Exploring a minibinder against a Sodalis flagellar protein

An arginine stands on a strand of this Sodalis flagellar protein, offering a positive charge at a site made mostly of strands. The binder facing it is a helical miniprotein of 71 residues. All structures and binding verdicts here come from computation, and none from experiment.

Target sequence: MGLQRRAPGPMWWLMGLLAIAPAARAADGAWQGNGTQLILSQRGSSVAGPALRPHNLLPAGAVVTSIAWHIESERPLPSGVRLALCLGERCFFPDGLAGRNLALAGHPAGNPATLRLKWPGRGAVVPPVRLLRYWVLINYRSPGSRAAPGDAAR

Starting binder: MTYKEAKEFLKEVYDNLSSNMSEKEAKELQDFLDSFLKKMYKDEDDDDISNFDFFKEFFKSLEKFLEELKQ

A model of the two together, with the target as the first chain:
């Protein structure tokens, strides 16, 4: 019951909770994307999904605060398979098919997000590793002309 | 994923998504997230749902919610 913010409810004030910059907070926001099927059939090669992009223009200077993800795999990933989630050229390596972390905090939030998959070694992957769908949520803040962050409520 | 961790994550989601919403939409988001939390955790003392199960349900539910908001 702690997720009330829209009304002037006291709970949200205690925890203290864009393009149209709200002056009292950094322009906090999030964007979401999802991809479909990604198949790894050869060891040693890397495969990547399509670049996921925000649907709306992000505020200038928006930087990541955290990234959450969920990946639907057709089967459990064999040990040794490596996932990478990249925002532009910066990547982190999820340690499971779902989670949240802050590894890319501070990097540009509007860069395209891609999921990559690799299994080092040689030879065919039989049966292939097949990711059926995946989702990412990019949480971000945009410091206004004056940074407001660490602060307000958070 | 404990109840406390889930609550903290969902508060972050609310804070970030509601910043670009009307009062009505933010209220609907809050109700959605409250209902989602109660669905996933039947008792606040329930300690653990796997990250996989939590985020699977979260992303599927969020996608549906956001699609319905456009209507």
């Amino acid at each position: 019951m702690g997720l009330q913010r829209r009304a002037p409810g006291p709970m949200w004030w205690l925890m203290g909770l864009l393009a149209i910059a709200p002056a009292a907070r950094a322009a906090d926001g999030a964007w979401q994307g999802n991809g479909t099927q990604l198949i790894l059939s050869q060891r040693g090669s890397s495969v990547a999904g399509p670049a996921l992009r925000p649907h709306n223009l992000l505020p200038a200077g928006a930087v990541v605060t955290s990234i959450a993800w969920h990946i639907e795999s057709e089967r459990p990933l064999p040990s040794g398979v490596r996932l990478a989630l990249c925002l532009g050229e910066r990547c982190f390596f999820p340690d499971g098919l779902a989670g949240r972390n802050l590894a890319l905090a501070g990097h540009p939030a509007g860069n395209p997000a891609t999921l990559r998959l690799k299994w080092p070694g040689r030879g065919a992957v039989v049966p292939p590793v097949r990711l059926l769908r995946y989702w990412v949520l990019i949480n971000y803040r945009s410091p206004g002309s004056r940074a407001a962050p660490g602060d307000a409520a958070r | 994923m404990t109840y406390k961790e889930a609550k903290e994550f969902l508060k972050e989601v609310y804070d970030n998504l509601s910043s670009n919403m009307s009062e009505k939409e933010a209220k609907e988001l809050q109700d959605f997230l409250d209902s989602f939390l109660k669905k996933m955790y039947k008792d606040e003392d329930d300690d653990d749902i796997s990250n996989f199960d939590f985020f699977k349900e979260f992303f599927k539910s969020l996608e549906k919610f956001l699609e319905e908001l456009k209507q």

That arginine, Arg100, starts out in a salt bridge with Glu12 of the binder's first helix, while the third helix lays phenylalanines across the target around Ala68, His70 and Leu137. Each variant is made from the baseline, the best design so far, and compared with it.

Is the F55Y variant better, worse or the same as the baseline for binding the target?

Prediction: About the same. In the third helix, binder Phe55 rests against target Ala68, Ala98, Gly99 and Arg100. Tyrosine keeps all but Ala68 as the pose shifts, so the added hydroxyl seems tolerated without being useful. Phe55 stays.

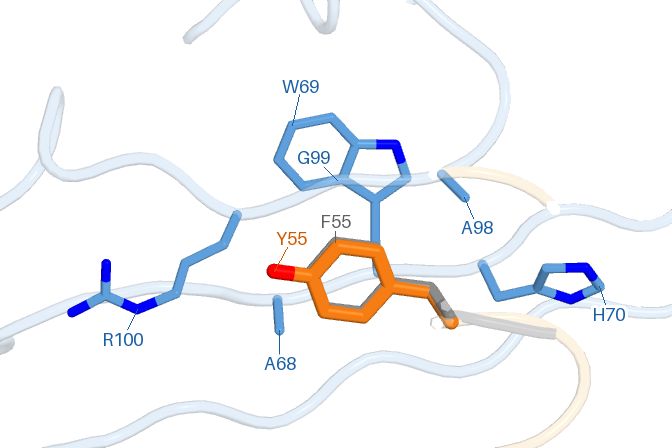
F55Y near target Ala68, Ala98 and Arg100, with the old side chain gray, the new one orange and target residues blue. The close-ups each come from a single predicted structure, whose polar contacts are dashed; the discussion ignores those that don't recur across predictions.

Where does the N20F variant stand relative to the baseline?

Prediction: Behind it. Binder Asn20, in the first helix, has no steady contact, and with phenylalanine the binder cannot be placed confidently. A bulky nonpolar ring may fit poorly here, though no contacts show why. Asn20 stays.

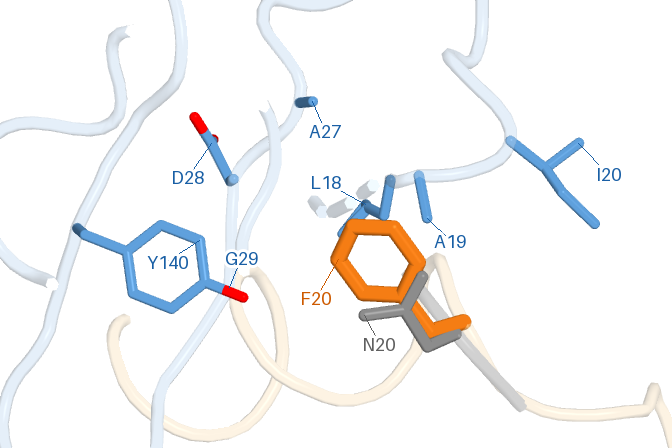
N20F, laid onto the earlier design's pose, near target Asp28, Gly29 and Tyr140.

How do A26Y and F52S together affect the bound state?

Prediction: It is destabilised. Binder Ala26, in the second helix, makes no lasting contact, whereas Phe52, in the third, lies against target His70, Leu97 and Ala98. The variant has no reliable pose. Losing that ring is a plausible cause, but the mutations are not separated, and both are dropped.

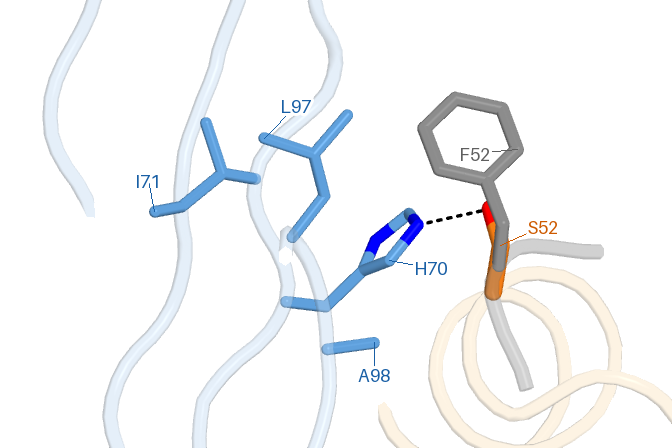
F52S near target His70, Leu97 and Ala98.

Does the F52Y variant bind better than the baseline, worse or the same?

Prediction: Far better. Binder Tyr52 meets the same target residues as phenylalanine, His70, Leu97 and Ala98, in a shifted pose. A hydroxyl may suit the partly polar surroundings of the histidine, but the contacts do not explain so large a gain. F52Y enters the baseline.

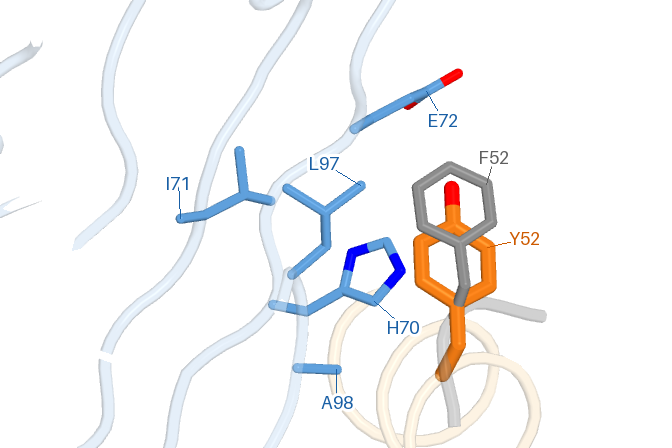
F52Y near target His70, Glu72, Leu97 and Ala98.

Where does N16G place the design relative to the baseline?

Prediction: Ahead of it. In the first helix, binder Asn16 touches target Gly29 and Ala30 and hydrogen bonds to Asn139 and the Gly29 backbone. Glycine trades these for a backbone-to-backbone hydrogen bond with Ala30, and the pose shifts. Removing the side chain probably lets the main chains approach more closely. N16G is carried forward.

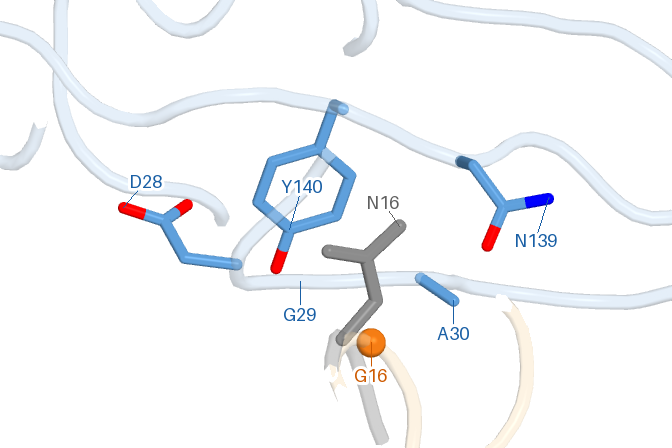
N16G near target Gly29, Ala30 and Asn139.

How would you characterise the impact of D34V with F55L on the bound state?

Prediction: It is destabilised. In the binder's second helix, Asp34 touches target Trp13, while valine touches Trp12. Binder Leu55 keeps target Ala98 and Gly99 and gains His70, but loses Ala68 and Arg100. Elsewhere, binder Phe58 leaves target Leu137, and binder Glu63 gains a hydrogen bond to Trp135. Leucine may cover the surface less well than a flat ring, though either mutation could be responsible. Neither is kept.

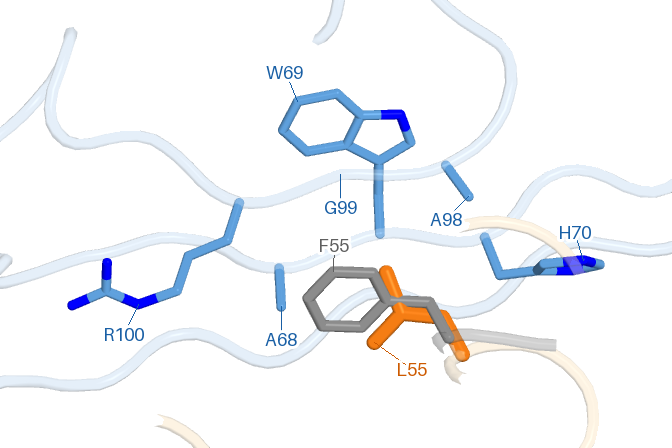
F55L near target Ala68, His70 and Arg100.

Is the V13Y variant better, worse or the same for binding?

Prediction: Worse. Binder Val13, in the first helix, only grazes target Leu137 and Asn139. Tyrosine presses on Ala30 and Leu137, and the pose shifts: binder Gly16 switches its backbone bond from target Ala30 to Gly29, binder Phe59 loses Val136, and the second helix picks up target Met11. The large ring seems to push the binder out of register. Val13 stays.

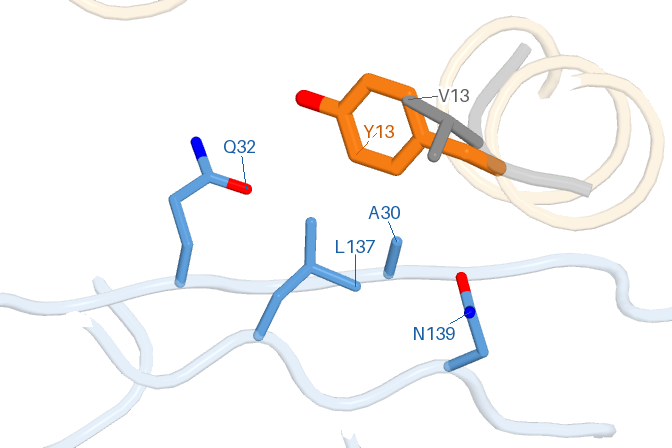
V13Y near target Ala30, Leu137 and Asn139.

Where does the variant with E12H and V13L stand against the baseline?

Prediction: Far behind it. Binder Glu12 pairs with target Arg100, hydrogen bonds to Thr65 and Ser66 and touches Asn139, while Val13 makes only glancing contact. The variant has no trustworthy pose. Histidine lacks the negative charge for the salt bridge, a likely cost, although the larger Leu13 may contribute. Both are dropped.

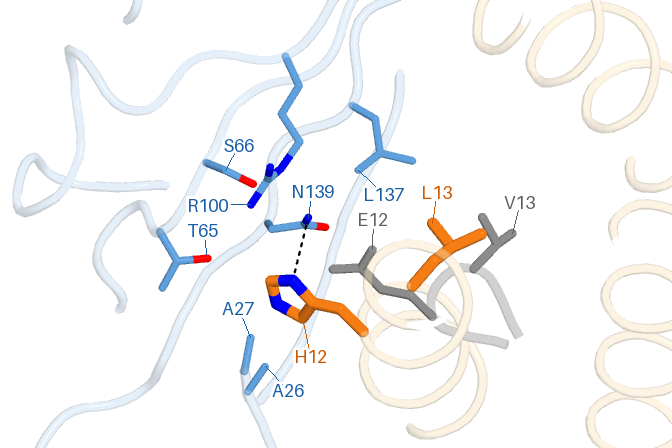
E12H and V13L near target Thr65, Ser66, Arg100 and Leu137.

What do K11V and F55L together do to the bound state?

Prediction: It is greatly destabilised. Binder Lys11, in the first helix, leans on the target's Leu17, a contact valine loses. Binder Leu55 again exchanges target Ala68 and Arg100 for His70, and Glu63 again bonds to target Trp135. This repeat casts suspicion on F55L, but it is never tested alone. The baseline is unchanged.

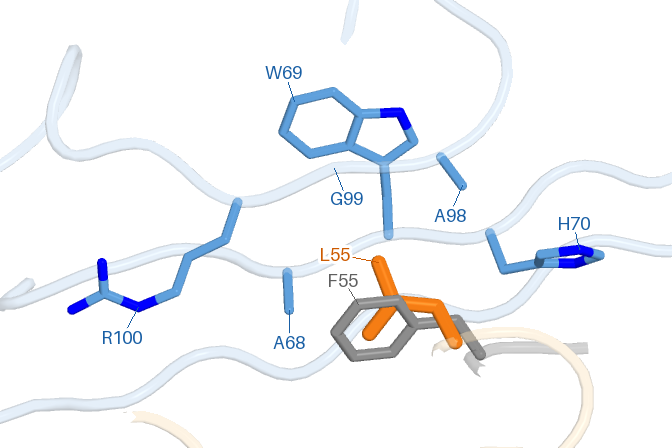
F55L near target His70, Ala98, Gly99 and Arg100.

Is binding better, worse or the same with E12D and K27L?

Prediction: Far worse. Binder Asp12 keeps the salt bridge to target Arg100 and makes a backbone hydrogen bond with Asn139, but loses the bonds to Thr65 and Ser66. Position 27, in the binder's second helix, has no steady contact before or after. This suggests that glutamate's reach matters as well as its charge, though K27L could act indirectly. Neither is kept.

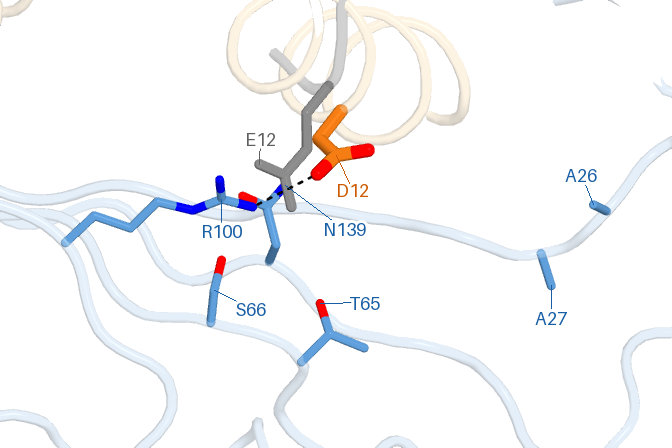
E12D near target Thr65, Ser66, Arg100 and Asn139.

Where does the S19R variant stand in terms of binding?

Prediction: Far behind the baseline. Binder Ser19, in the first helix, hydrogen bonds to the backbone of target Asp28. Arginine keeps that bond and also lies against Asp28, but the pose shifts. Binder Glu12 loses target Ser66 and swaps packing for a hydrogen bond at Asn139, binder Phe55 loses Ala98, and binder Glu63 bonds to Trp135. Accommodating the long side chain may unsettle the wider interface. Ser19 stays.

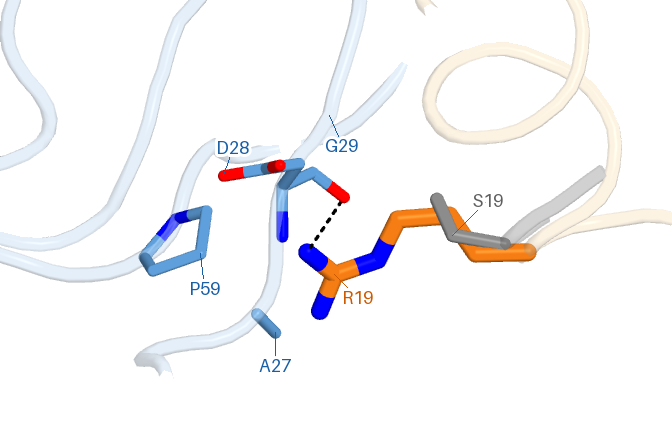
S19R near target Ala27, Asp28 and Gly29.

How does Q30I affect the bound state?

Prediction: It is essentially unaltered. Binder Gln30, in the second helix, has no steady contact in the baseline. Isoleucine reaches target Met11 and Leu14, and binder Asp34 gains target Pro10. This nonpolar contact away from the main site apparently adds little, and Gln30 stays.

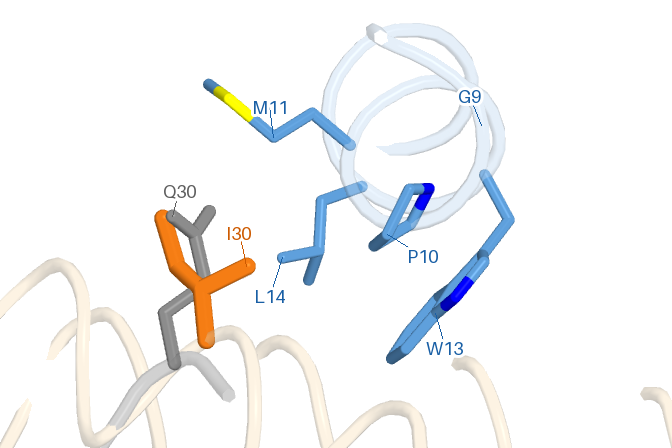
Q30I near target Pro10, Met11 and Leu14.

Is the Q30K variant better, worse or the same as the baseline?

Prediction: About the same. Like glutamine, lysine at binder position 30 finds no lasting partner, so its charge probably has little to act on. The mutation is not kept.

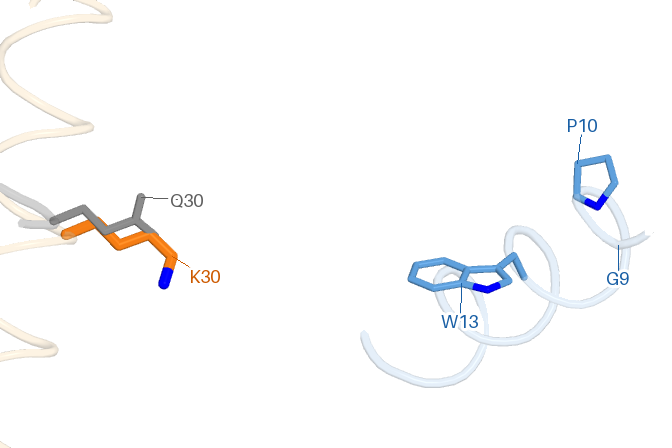
Q30K near target Gly9, Pro10 and Trp13.

Where does F59L leave the design relative to the baseline?

Prediction: Roughly level. Binder Phe59, in the third helix, covers target Ala68, Trp69, His70, Trp135, Val136 and Leu137, and leucine keeps all but Val136. As the pose shifts, binder Glu63 gains hydrogen bonds to target Asn34 and Trp135, while binder Phe9 loses Ala68 and binder Glu12 loses Ser66 and Asn139. Gains and losses may cancel, with leucine hydrophobic enough for this patch. Phe59 stays.

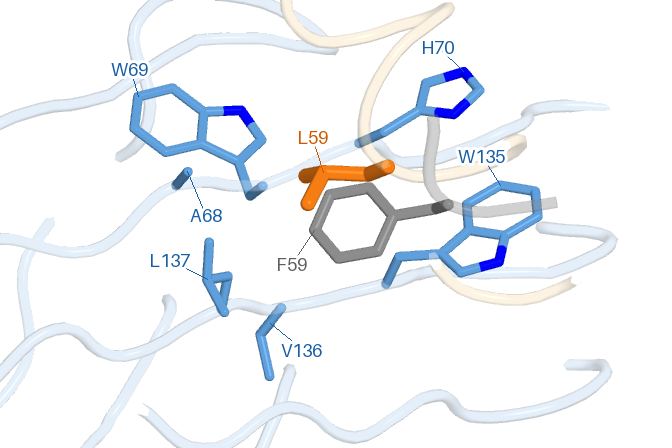
F59L near target Trp69, His70, Trp135 and Leu137.

What is the impact of D15N with N20Q on the bound state?

Prediction: It is stabilised. In the first helix, binder Asp15 only brushes target Ala27, Asp28 and Gly29, and Asn20 now skims Ala30 and Tyr140. After mutation, Asn15 settles against Asp28, and Gln20 hydrogen bonds to Tyr140 and the Ala30 backbone. The pose shifts, and binder Phe55 gains target His70. Removing a negative charge beside Asp28 and lengthening the amide could each help, so the credit belongs to the pair. Both enter the baseline.

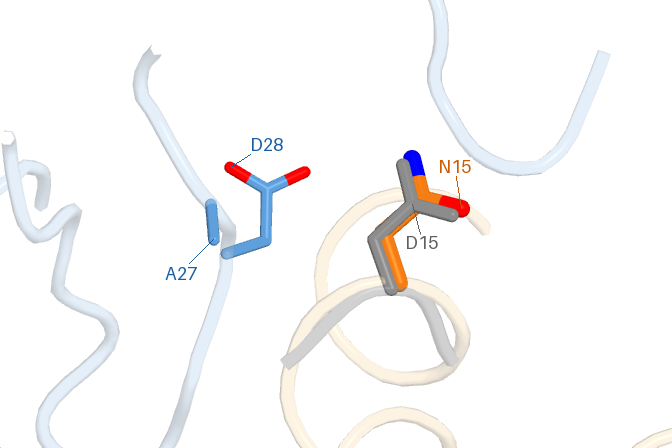
D15N near target Ala27 and Asp28.

Is the Y3K variant better, worse or the same for binding?

Prediction: About the same. Neither tyrosine nor lysine at this early position in the binder's first helix holds a contact with the target, which may explain the indifference despite a shifted pose. Tyr3 stays.

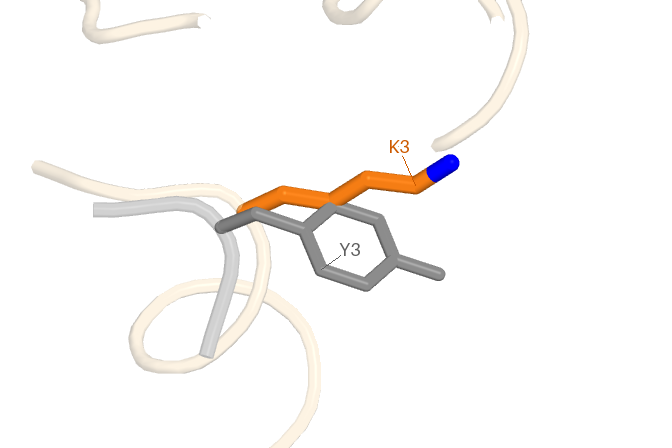
Y3K, with no target residue close enough to be drawn.

The best design overall carries F52Y, N16G, D15N and N20Q. It is predicted to bind far better than the start, with a confidently modelled interface.

Final binder: MTYKEAKEFLKEVYNGLSSQMSEKEAKELQDFLDSFLKKMYKDEDDDDISNYDFFKEFFKSLEKFLEELKQ

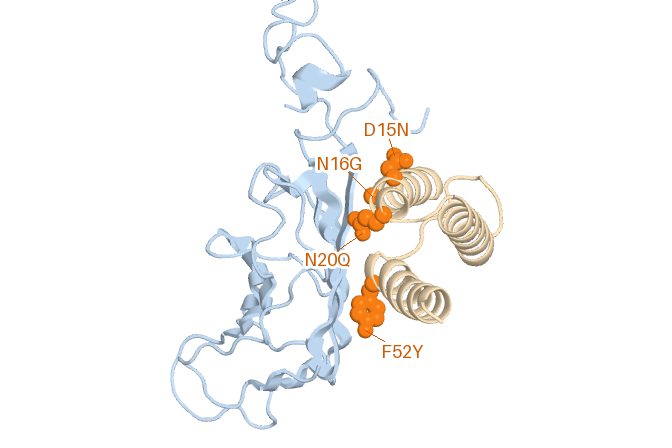
The final complex, with the target pale blue, the binder pale orange and side chains that differ from the start as orange spheres.

What does this target want from a binder?

On the binder's first helix, the predictions favor closely fitted polar contacts: Glu12 reaching target Arg100 and Ser66, Gly16 bonding to the Ala30 backbone, and a small Ser19 at Asp28. They also favor the neutral amides Asn15 and Gln20, as a pair, beside target Asp28 and Tyr140.

On the third helix, they favor tyrosine at 52 against target His70, Leu97 and Ala98, probably an aromatic ring at 55, and a hydrophobic phenylalanine or leucine at 59 over target Trp69, Trp135 and Leu137. Binder Phe9 and Phe58 add packing at Leu137 and Glu63 pairs with target Arg133, though these positions are not varied.

The predictions disfavor bulky replacements along the binder's first helix, namely Tyr13, Arg19 and Phe20. Replacing Glu12 or removing the rings at 52 and 55 also looks costly, though that evidence comes from paired mutations. The changes tried at binder positions 3 and 30 bring no expected benefit.